Client: The target is a MaoC-like domain-containing protein from Bacillaceae, possibly a single domain of it: MFNLIQWTIKQEDIESYAHASGDHNPIHTDAEYAIKAGLPGCIAHGMLVMALGSRAIDEWCAEPLTSYDARFQAMTYPDEPLAIKGSWINEEAGKGSVIIENEAGEVKMKGIFTVKR

The starting binder is a nanobody: QVQLVESGGGMVQPGGSLRLSCAASGFTISDYDMAWVRRAPGKGPEWVSTIKRIGGSRYYADSVKGRFTISRDNAKNTLYLQMNSLKPEDTALYYCARLTITYTGGVMSATIYWGQGTQVTVSS

Predicted complex (target, then binder):
Amino acid sequence: MFNLIQWTIKQEDIESYAHASGDHNPIHTDAEYAIKAGLPGCIAHGMLVMALGSRAIDEWCAEPLTSYDARFQAMTYPDEPLAIKGSWINEEAGKGSVIIENEAGEVKMKGIFTVKR
Amino acid sequence: QVQLVESGGGMVQPGGSLRLSCAASGFTISDYDMAWVRRAPGKGPEWVSTIKRIGGSRYYADSVKGRFTISRDNAKNTLYLQMNSLKPEDTALYYCARLTITYTGGVMSATIYWGQGTQVTVSS
């Protein structure tokens, strides 16, 4: 297991990502729209959540990422504290896993990565 | 094998300019959405700019709009970020990224390829 990394996404991070990516889906940026769509408020983009995982991998591994794939299992909210956990699947091959959870243990994302060997 | 190699970072005074390059191999950059992402020490990733594969539309964070320009050179398979009027708050490690998002059976999946980044430091 790699050292645990903790992070919290803020609404301003979500707004910045929307502008920089062109993904203006209002479930991310318009709380009233998100509530009408059945959400408790705005949600983070999956790609932004995935980027936190890649940042953690960069802290854990000296070697550059060669691939990184993720599946998203639950919505991530602004101001929701996250724990980023990782371990090797096959250390000799440079293959590892990364999981992002909230404090209650709800999995937001499961990722598989490979670093250069 | 997909590889992205960033270069062109360095130390520059406020108001200065830098041009970042991202040399891509193992794929054709025009086939993918490509992005620049930066991270300052102790901060999470901040998306700076994206160029879309379809239509070539370009997007910028409000903090860099009007100062930064994303572009690509398909002949050299290289992505660029021209950074003008640099400010101390632009100090960060800058990453080039290749992005894919897919939906299969209602499940969202994503793939990102990154380089190691190139450091930009804006200070006197």
């Amino acid at each position: 297991m790699f050292n645990l990394i903790q992070w919290t996404i803020k609404q301003e991070d979500i707004e910045s990502y929307a502008h920089a990516s062109g993904d203006h889906n209002p479930i991310h940026t318009d709380a009233e729209y998100a509530i009408k769509a059945g959400l408790p408020g705005c949600i983070a983009h999956g790609m932004l959540v995935m980027a936190l995982g890649s940042r953690a991998i960069d802290e854990w591994c000296a070697e550059p990422l060669t691939s990184y794939d993720a599946r998203f299992q639950a919505m991530t909210y602004p101001d929701e504290p996250l724990a980023i956990k990782g371990s090797w699947i096959n250390e000799e091959a440079g293959k590892g896993s990364v999981i992002i959870e909230n404090e209650a243990g709800e999995v937001k994302m499961k990722g598989i990565f490979t670093v250069k060997r | 094998q997909v590889q992205l190699v960033e270069s062109g970072g360095g130390m520059v005074q406020p108001g200065g300019s830098l041009r970042l390059s991202c040399a891509a191999s193992g794929f054709t950059i025009s086939d993918y959405d490509m992005a620049w992402v930066r991270r300052a020490p102790g901060k999470g990733p901040e998306w700076v700019s994206t160029i879309k594969r379809i239509g070539g539309s370009r997007y910028y964070a409000d903090s860099v709009k009007g100062r930064f320009t994303i572009s690509r050179d398909n002949a050299k398979n290289t992505l660029y970020l021209q950074m003008n009027s640099l400010k101390p708050e632009d100090t960060a490690l800058y990453y080039c990224a290749r992005l894919t998002i897919t939906y299969t059976g209602g499940v969202m999946s994503a793939t990102i390829y990154w380089g190691q980044g190139t450091q930009v430091t804006v200070s006197s």

Where does it sit?

Consultant: The target's site spans helices carrying Ala20, Ser21, Met47 and Met50, and a strand from Thr66 to Phe72. Numbering is sequential along each chain, with no antibody scheme. All structures and binding outcomes here are computer predictions, not measurements.

Client: Round one makes binder mutations Lys52→Tyr, Met108→Glu and Ala110→Phe. In CDR2, Lys52 hydrogen-bonds to target Ser21's backbone. In CDR3, Met108 touches target Gly46 and Phe72, and Ala110 touches Met47, Met50 and Phe72. Is the effect enhancing, neutral or detrimental?

Consultant: Detrimental to predicted affinity. No reliable pose emerges, so blame is hard to assign, though both charge and bulk arrive at a nonpolar patch.

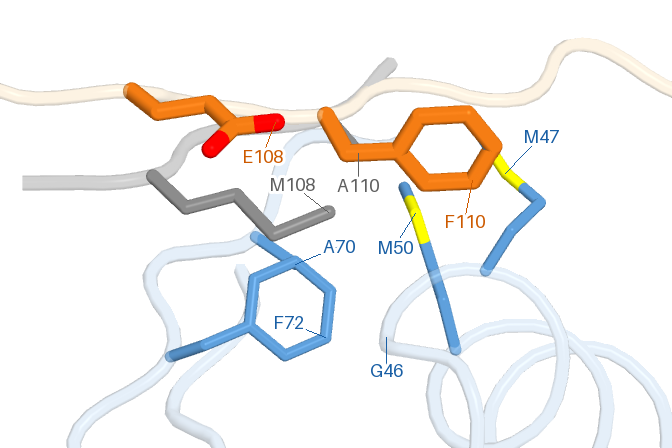
Ala110→Phe and Met108→Glu overlaid on the earlier pose, with old side chains gray, new ones orange, and target residues including Met47, Met50 and Phe72 blue. Each close-up shows one of several predicted models, with close polar atoms joined by dashes; the description keeps to bonds found in a majority of the models.

Client: Round two is Ile112→Trp in CDR3. Ile112 rests against target Met47 and Met50 and pairs backbones with Tyr68. Does the variant hold on as well?

Consultant: No, it is predicted to hold less well. Its placement is uncertain; tryptophan may be too large to fit beside the methionines.

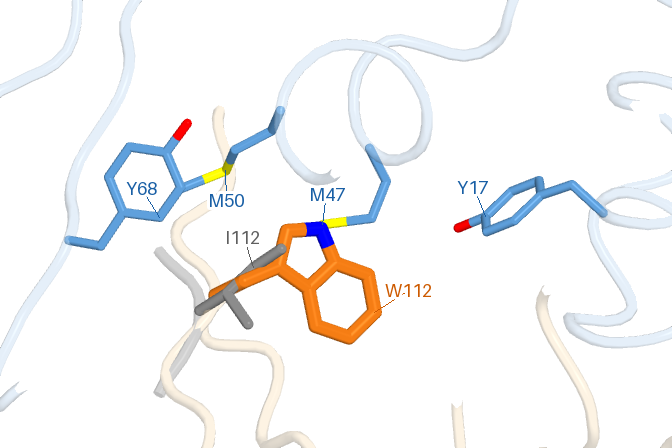
Ile112→Trp overlaid on the earlier pose, with target Tyr17, Met47, Met50 and Tyr68.

Client: Round three combines Tyr59→His and Ala110→Asp. Tyr59, in CDR2, lies on target Ser21 and Gly22; Ala110 pairs backbones with target Ala70. Positive, negative or null for affinity?

Consultant: Negative, by prediction, with no dependable pose. Burying aspartate among nonpolar residues is a plausible cost, but histidine could contribute.

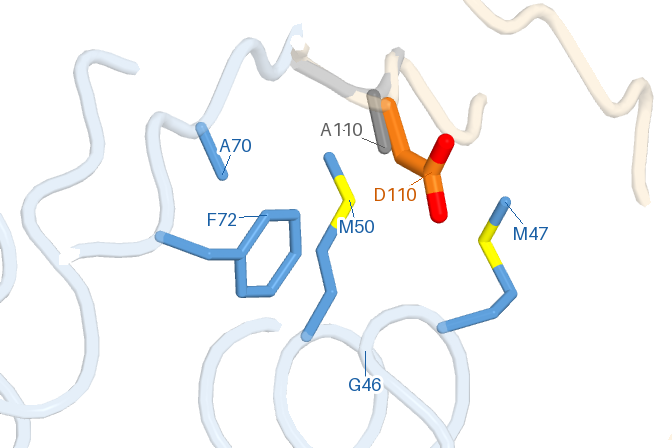
Ala110→Asp overlaid on the earlier pose, with target Met47, Met50, Ala70 and Phe72.

Client: Round four brings Tyr59→Trp, Ile112→Asp and Tyr113→Leu, changing contacts with target Ser21, the methionines and Ser67, respectively. How would you classify it?

Consultant: Detrimental to computed binding, and the geometry is unresolved. Aspartate probably suits the methionines poorly, although no mutation is isolated.

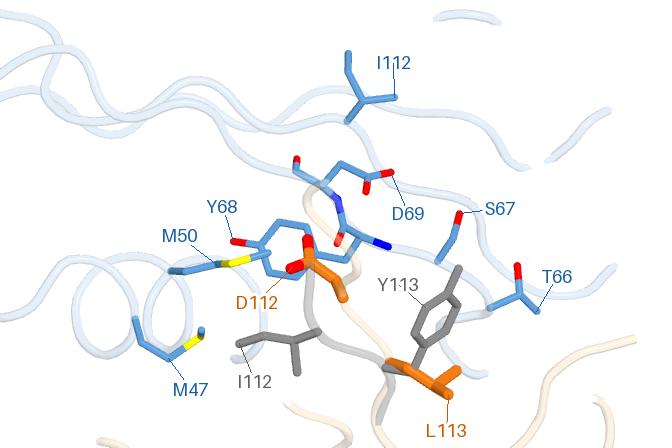
Ile112→Asp and Tyr113→Leu overlaid on the earlier pose, with target Met47, Met50, Ser67 and Tyr68.

Client: Round five pairs Leu99→Ile and Val107→Ile in CDR3. Leu99 grazes target Met47; Val107 has no steady partner. Is the hold as good?

Consultant: Yes, about as good in the prediction, so the parent sequence, the best so far, stays. Ile99 settles against Met47 and Ile107 brushes target Arg71 and Phe72, apparently adding little.

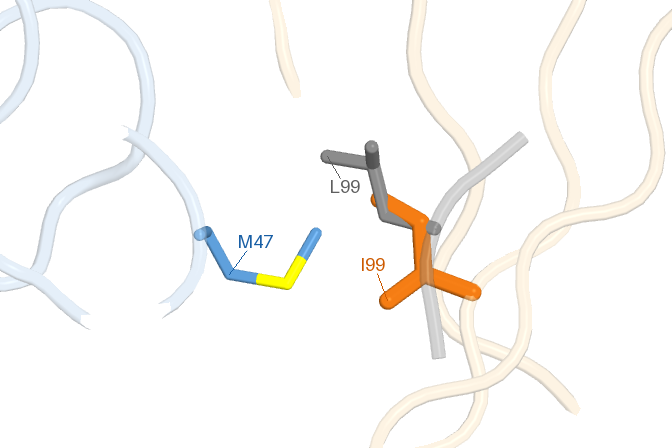
Leu99→Ile beside target Met47.

Client: Round six is Thr100→Met, at a CDR3 residue that only skims target Met47. How does it rate?

Consultant: Negative for expected affinity. There is no trustworthy pose, and so faint an original contact doesn't explain the loss.

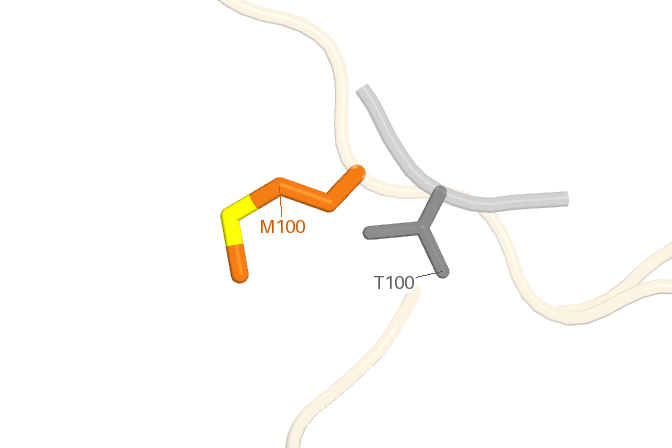
Thr100→Met, with no target residue near enough to draw.

Client: Round seven makes Tyr59→Gln, Ser109→Met and Ala110→Val. Tyr59 covers target Ser21, Ser109 lightly meets target Ala70 through Phe72, and Ala110 faces the nonpolar patch. Which class is this?

Consultant: Detrimental, as modelled, with no clear placement. Even valine may crowd position 110, but either companion could be responsible.

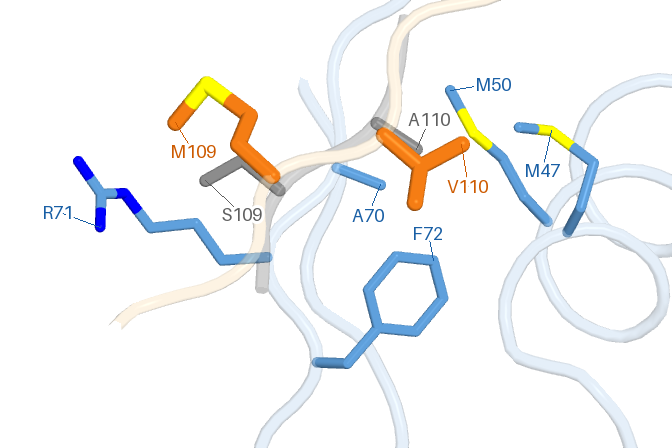
Ala110→Val and Ser109→Met overlaid on the earlier pose, with target Met47, Met50, Arg71 and Phe72.

Client: Round eight, Tyr59→Lys with Tyr113→Ala, replaces one ring on target Ser21 and Gly22 and another on Ser67. Does it hold equally well?

Consultant: No, its predicted hold is weaker and its pose uncertain. Losing aromatic packing at either spot could account for that.

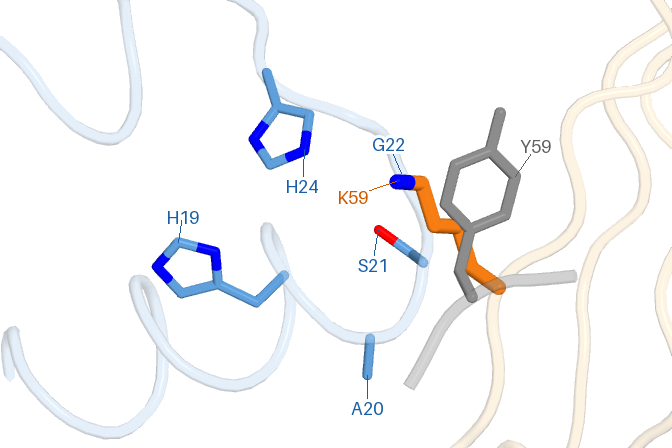
Tyr59→Lys near target His19, Ala20, Ser21 and Gly22.

Client: Round nine joins Leu99→Ile with Thr111→Ser. Leu99 grazes target Met47, while Thr111 leans on and hydrogen-bonds to target Asp69. What is the rating?

Consultant: Positive for predicted affinity, and both enter the parent sequence. Ile99 sits against Met47; Ser111 keeps the hydrogen bond without the packing. Since Ile99 appears in a neutral pair in round five, dropping threonine's methyl may be what helps, but serine is never tried alone.

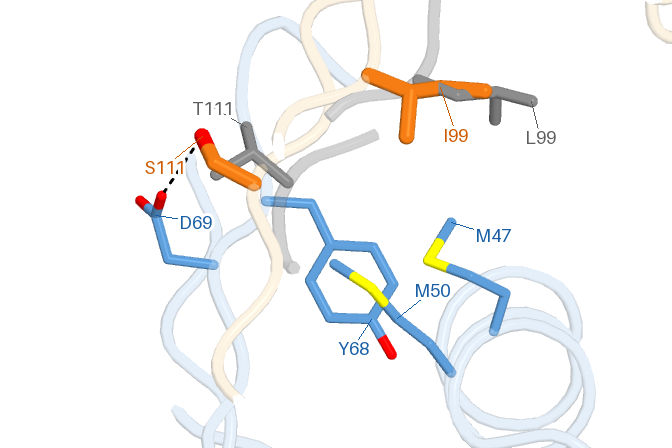
Thr111→Ser and Leu99→Ile with target Met47, Met50, Tyr68 and Asp69.

Client: Round ten is Ser109→Tyr, where serine only brushes target Ala70, Arg71 and Phe72. Enhancing, neutral or detrimental?

Consultant: Enhancing, by prediction, and it is carried forward. Tyr109 lies against Arg71, and binder Trp114 gains a backbone hydrogen bond with target Thr66. The ring offers arginine a broad face, which may steady CDR3 along the strand.

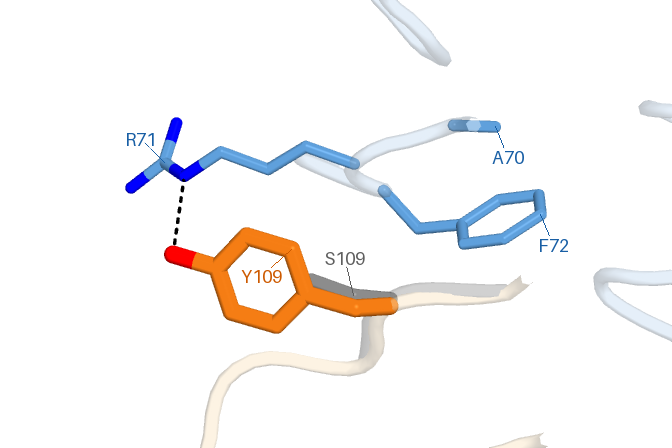
Ser109→Tyr with target Ala70, Arg71 and Phe72.

Client: Round eleven makes Ser111→Asn and Tyr113→Thr, changing the partners of target Asp69 and Ser67. Does it hold as well as the parent sequence?

Consultant: No, it is expected to hold far less well, and no convincing pose appears. Asparagine may misplace the hydrogen bond, or threonine may offer too little surface.

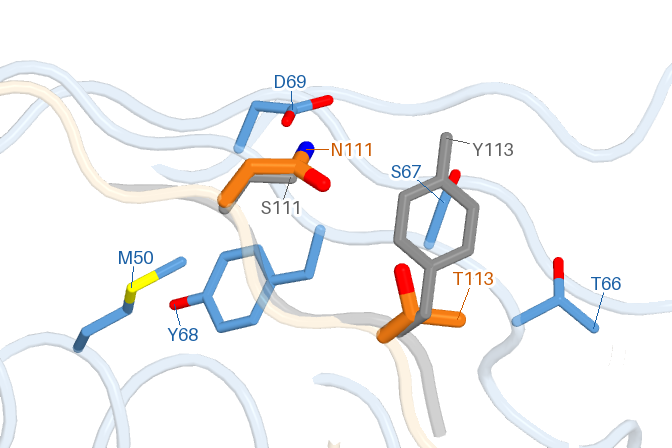
Ser111→Asn and Tyr113→Thr overlaid on the earlier pose, with target Thr66 through Asp69.

Client: Round twelve has Thr50→Leu, Val107→Trp and Ser111→Ile. Thr50, in CDR2, hydrogen-bonds to target Ala20's backbone, Val107 now touches target Arg71, and Ser111 bonds to Asp69. Positive, negative or null?

Consultant: Strongly negative for computed affinity, with the new contacts unresolved. Two hydrogen-bonding hydroxyls vanish and a bulky ring arrives; any of these might matter.

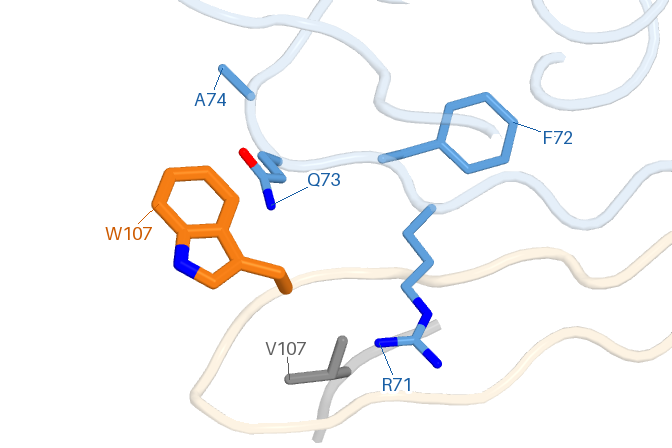
Val107→Trp with target Arg71, Phe72, Gln73 and Ala74.

Client: Round thirteen combines Ala110→Phe and Ser111→Lys. Alanine nestles against target Met50 and Phe72, and serine bonds to Asp69. How do you classify the pair?

Consultant: Highly detrimental to predicted binding, with no reliable pose. Lysine could in principle pair with Asp69, but these larger side chains may push the strands apart.

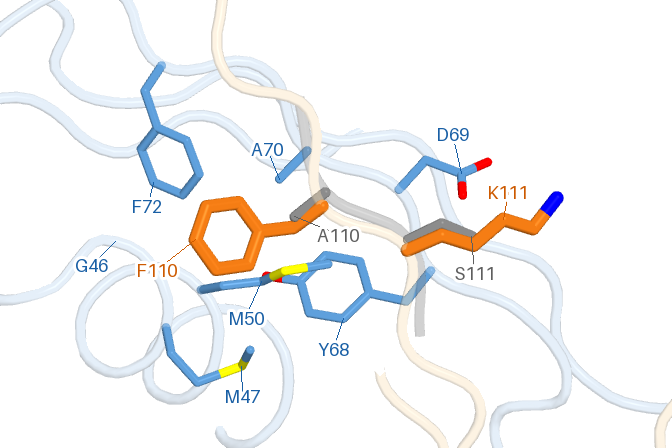
Ala110→Phe and Ser111→Lys with target Met47, Met50, Asp69 and Phe72.

Client: Round fourteen is Lys52→Tyr alone, replacing the side chain that bonds to target Ser21's backbone. Does it hold on as before?

Consultant: No, the modelled hold is far weaker and the placement doubtful. Rigid tyrosine probably cannot reproduce the bond from lysine's flexible amine. This mutation may therefore contribute in round one too.

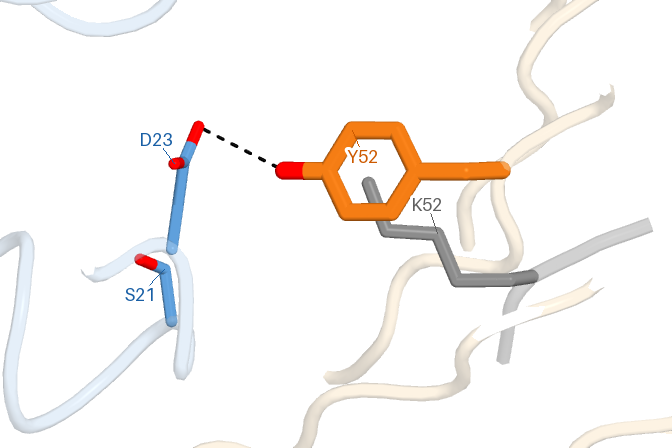
Lys52→Tyr with target Ser21 and Asp23.

Client: Round fifteen makes Ile101→Lys, Met108→Arg and Tyr113→Phe, all in CDR3. Ile101 touches target Met47, Met108 touches Gly46 and Phe72, and Tyr113 touches Ser67. Your rating?

Consultant: Positive for predicted affinity, and all three are kept. Lys101 still meets Met47. Arg108 loses Gly46 but retains the packing and backbone bond with Phe72, while Phe113 reaches target Thr66 as well as Ser67. The long stems of lysine and arginine may preserve nonpolar contact, but no single mutation can take the credit.

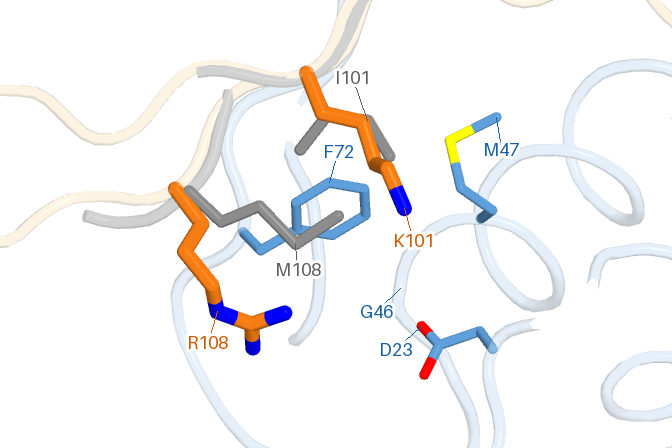
Met108→Arg and Ile101→Lys with target Asp23, Gly46, Met47 and Phe72.

Client: Which design is best overall?

Consultant: The one carrying Leu99→Ile, Ile101→Lys, Met108→Arg, Ser109→Tyr, Thr111→Ser and Tyr113→Phe. Its predicted binding is far better than the starting design's, with a confidently modelled interface: QVQLVESGGGMVQPGGSLRLSCAASGFTISDYDMAWVRRAPGKGPEWVSTIKRIGGSRYYADSVKGRFTISRDNAKNTLYLQMNSLKPEDTALYYCARITKTYTGGVRYASIFWGQGTQVTVSS

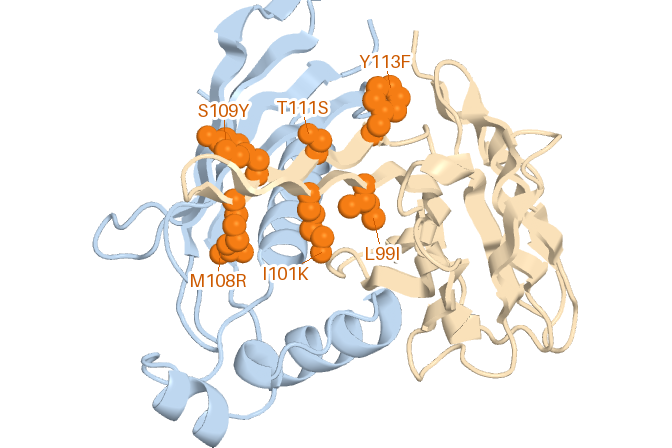
The whole final complex, with the target pale blue, the binder pale orange and the changed side chains as orange spheres.

Client: What does this target want from a binder?

Consultant: The predictions favor a binder running along the target's strand, with positions 108, 110, 112 and 114 pairing backbones with target Phe72, Ala70, Tyr68 and Thr66. They favor small Ala110 and aliphatic Ile112 at the nonpolar patch, tyrosine at 109 against target Arg71, a small hydroxyl at 111 for target Asp69, and an aromatic ring at 113. Long basic side chains are accommodated at 101 and 108.

Elsewhere, they favor keeping binder Thr50, Lys52 and Tyr59 against target Ala20 through Gly22. Framework Trp47 also contacts the helices, though it is never varied. They argue against tyrosine at 52, methionine at 100 and tryptophan at 112, each unfavorable alone. Less certainly, because these come only in combinations, they discourage enlarging 110 or 111, losing the ring at 113, or placing acids at 108, 110 or 112.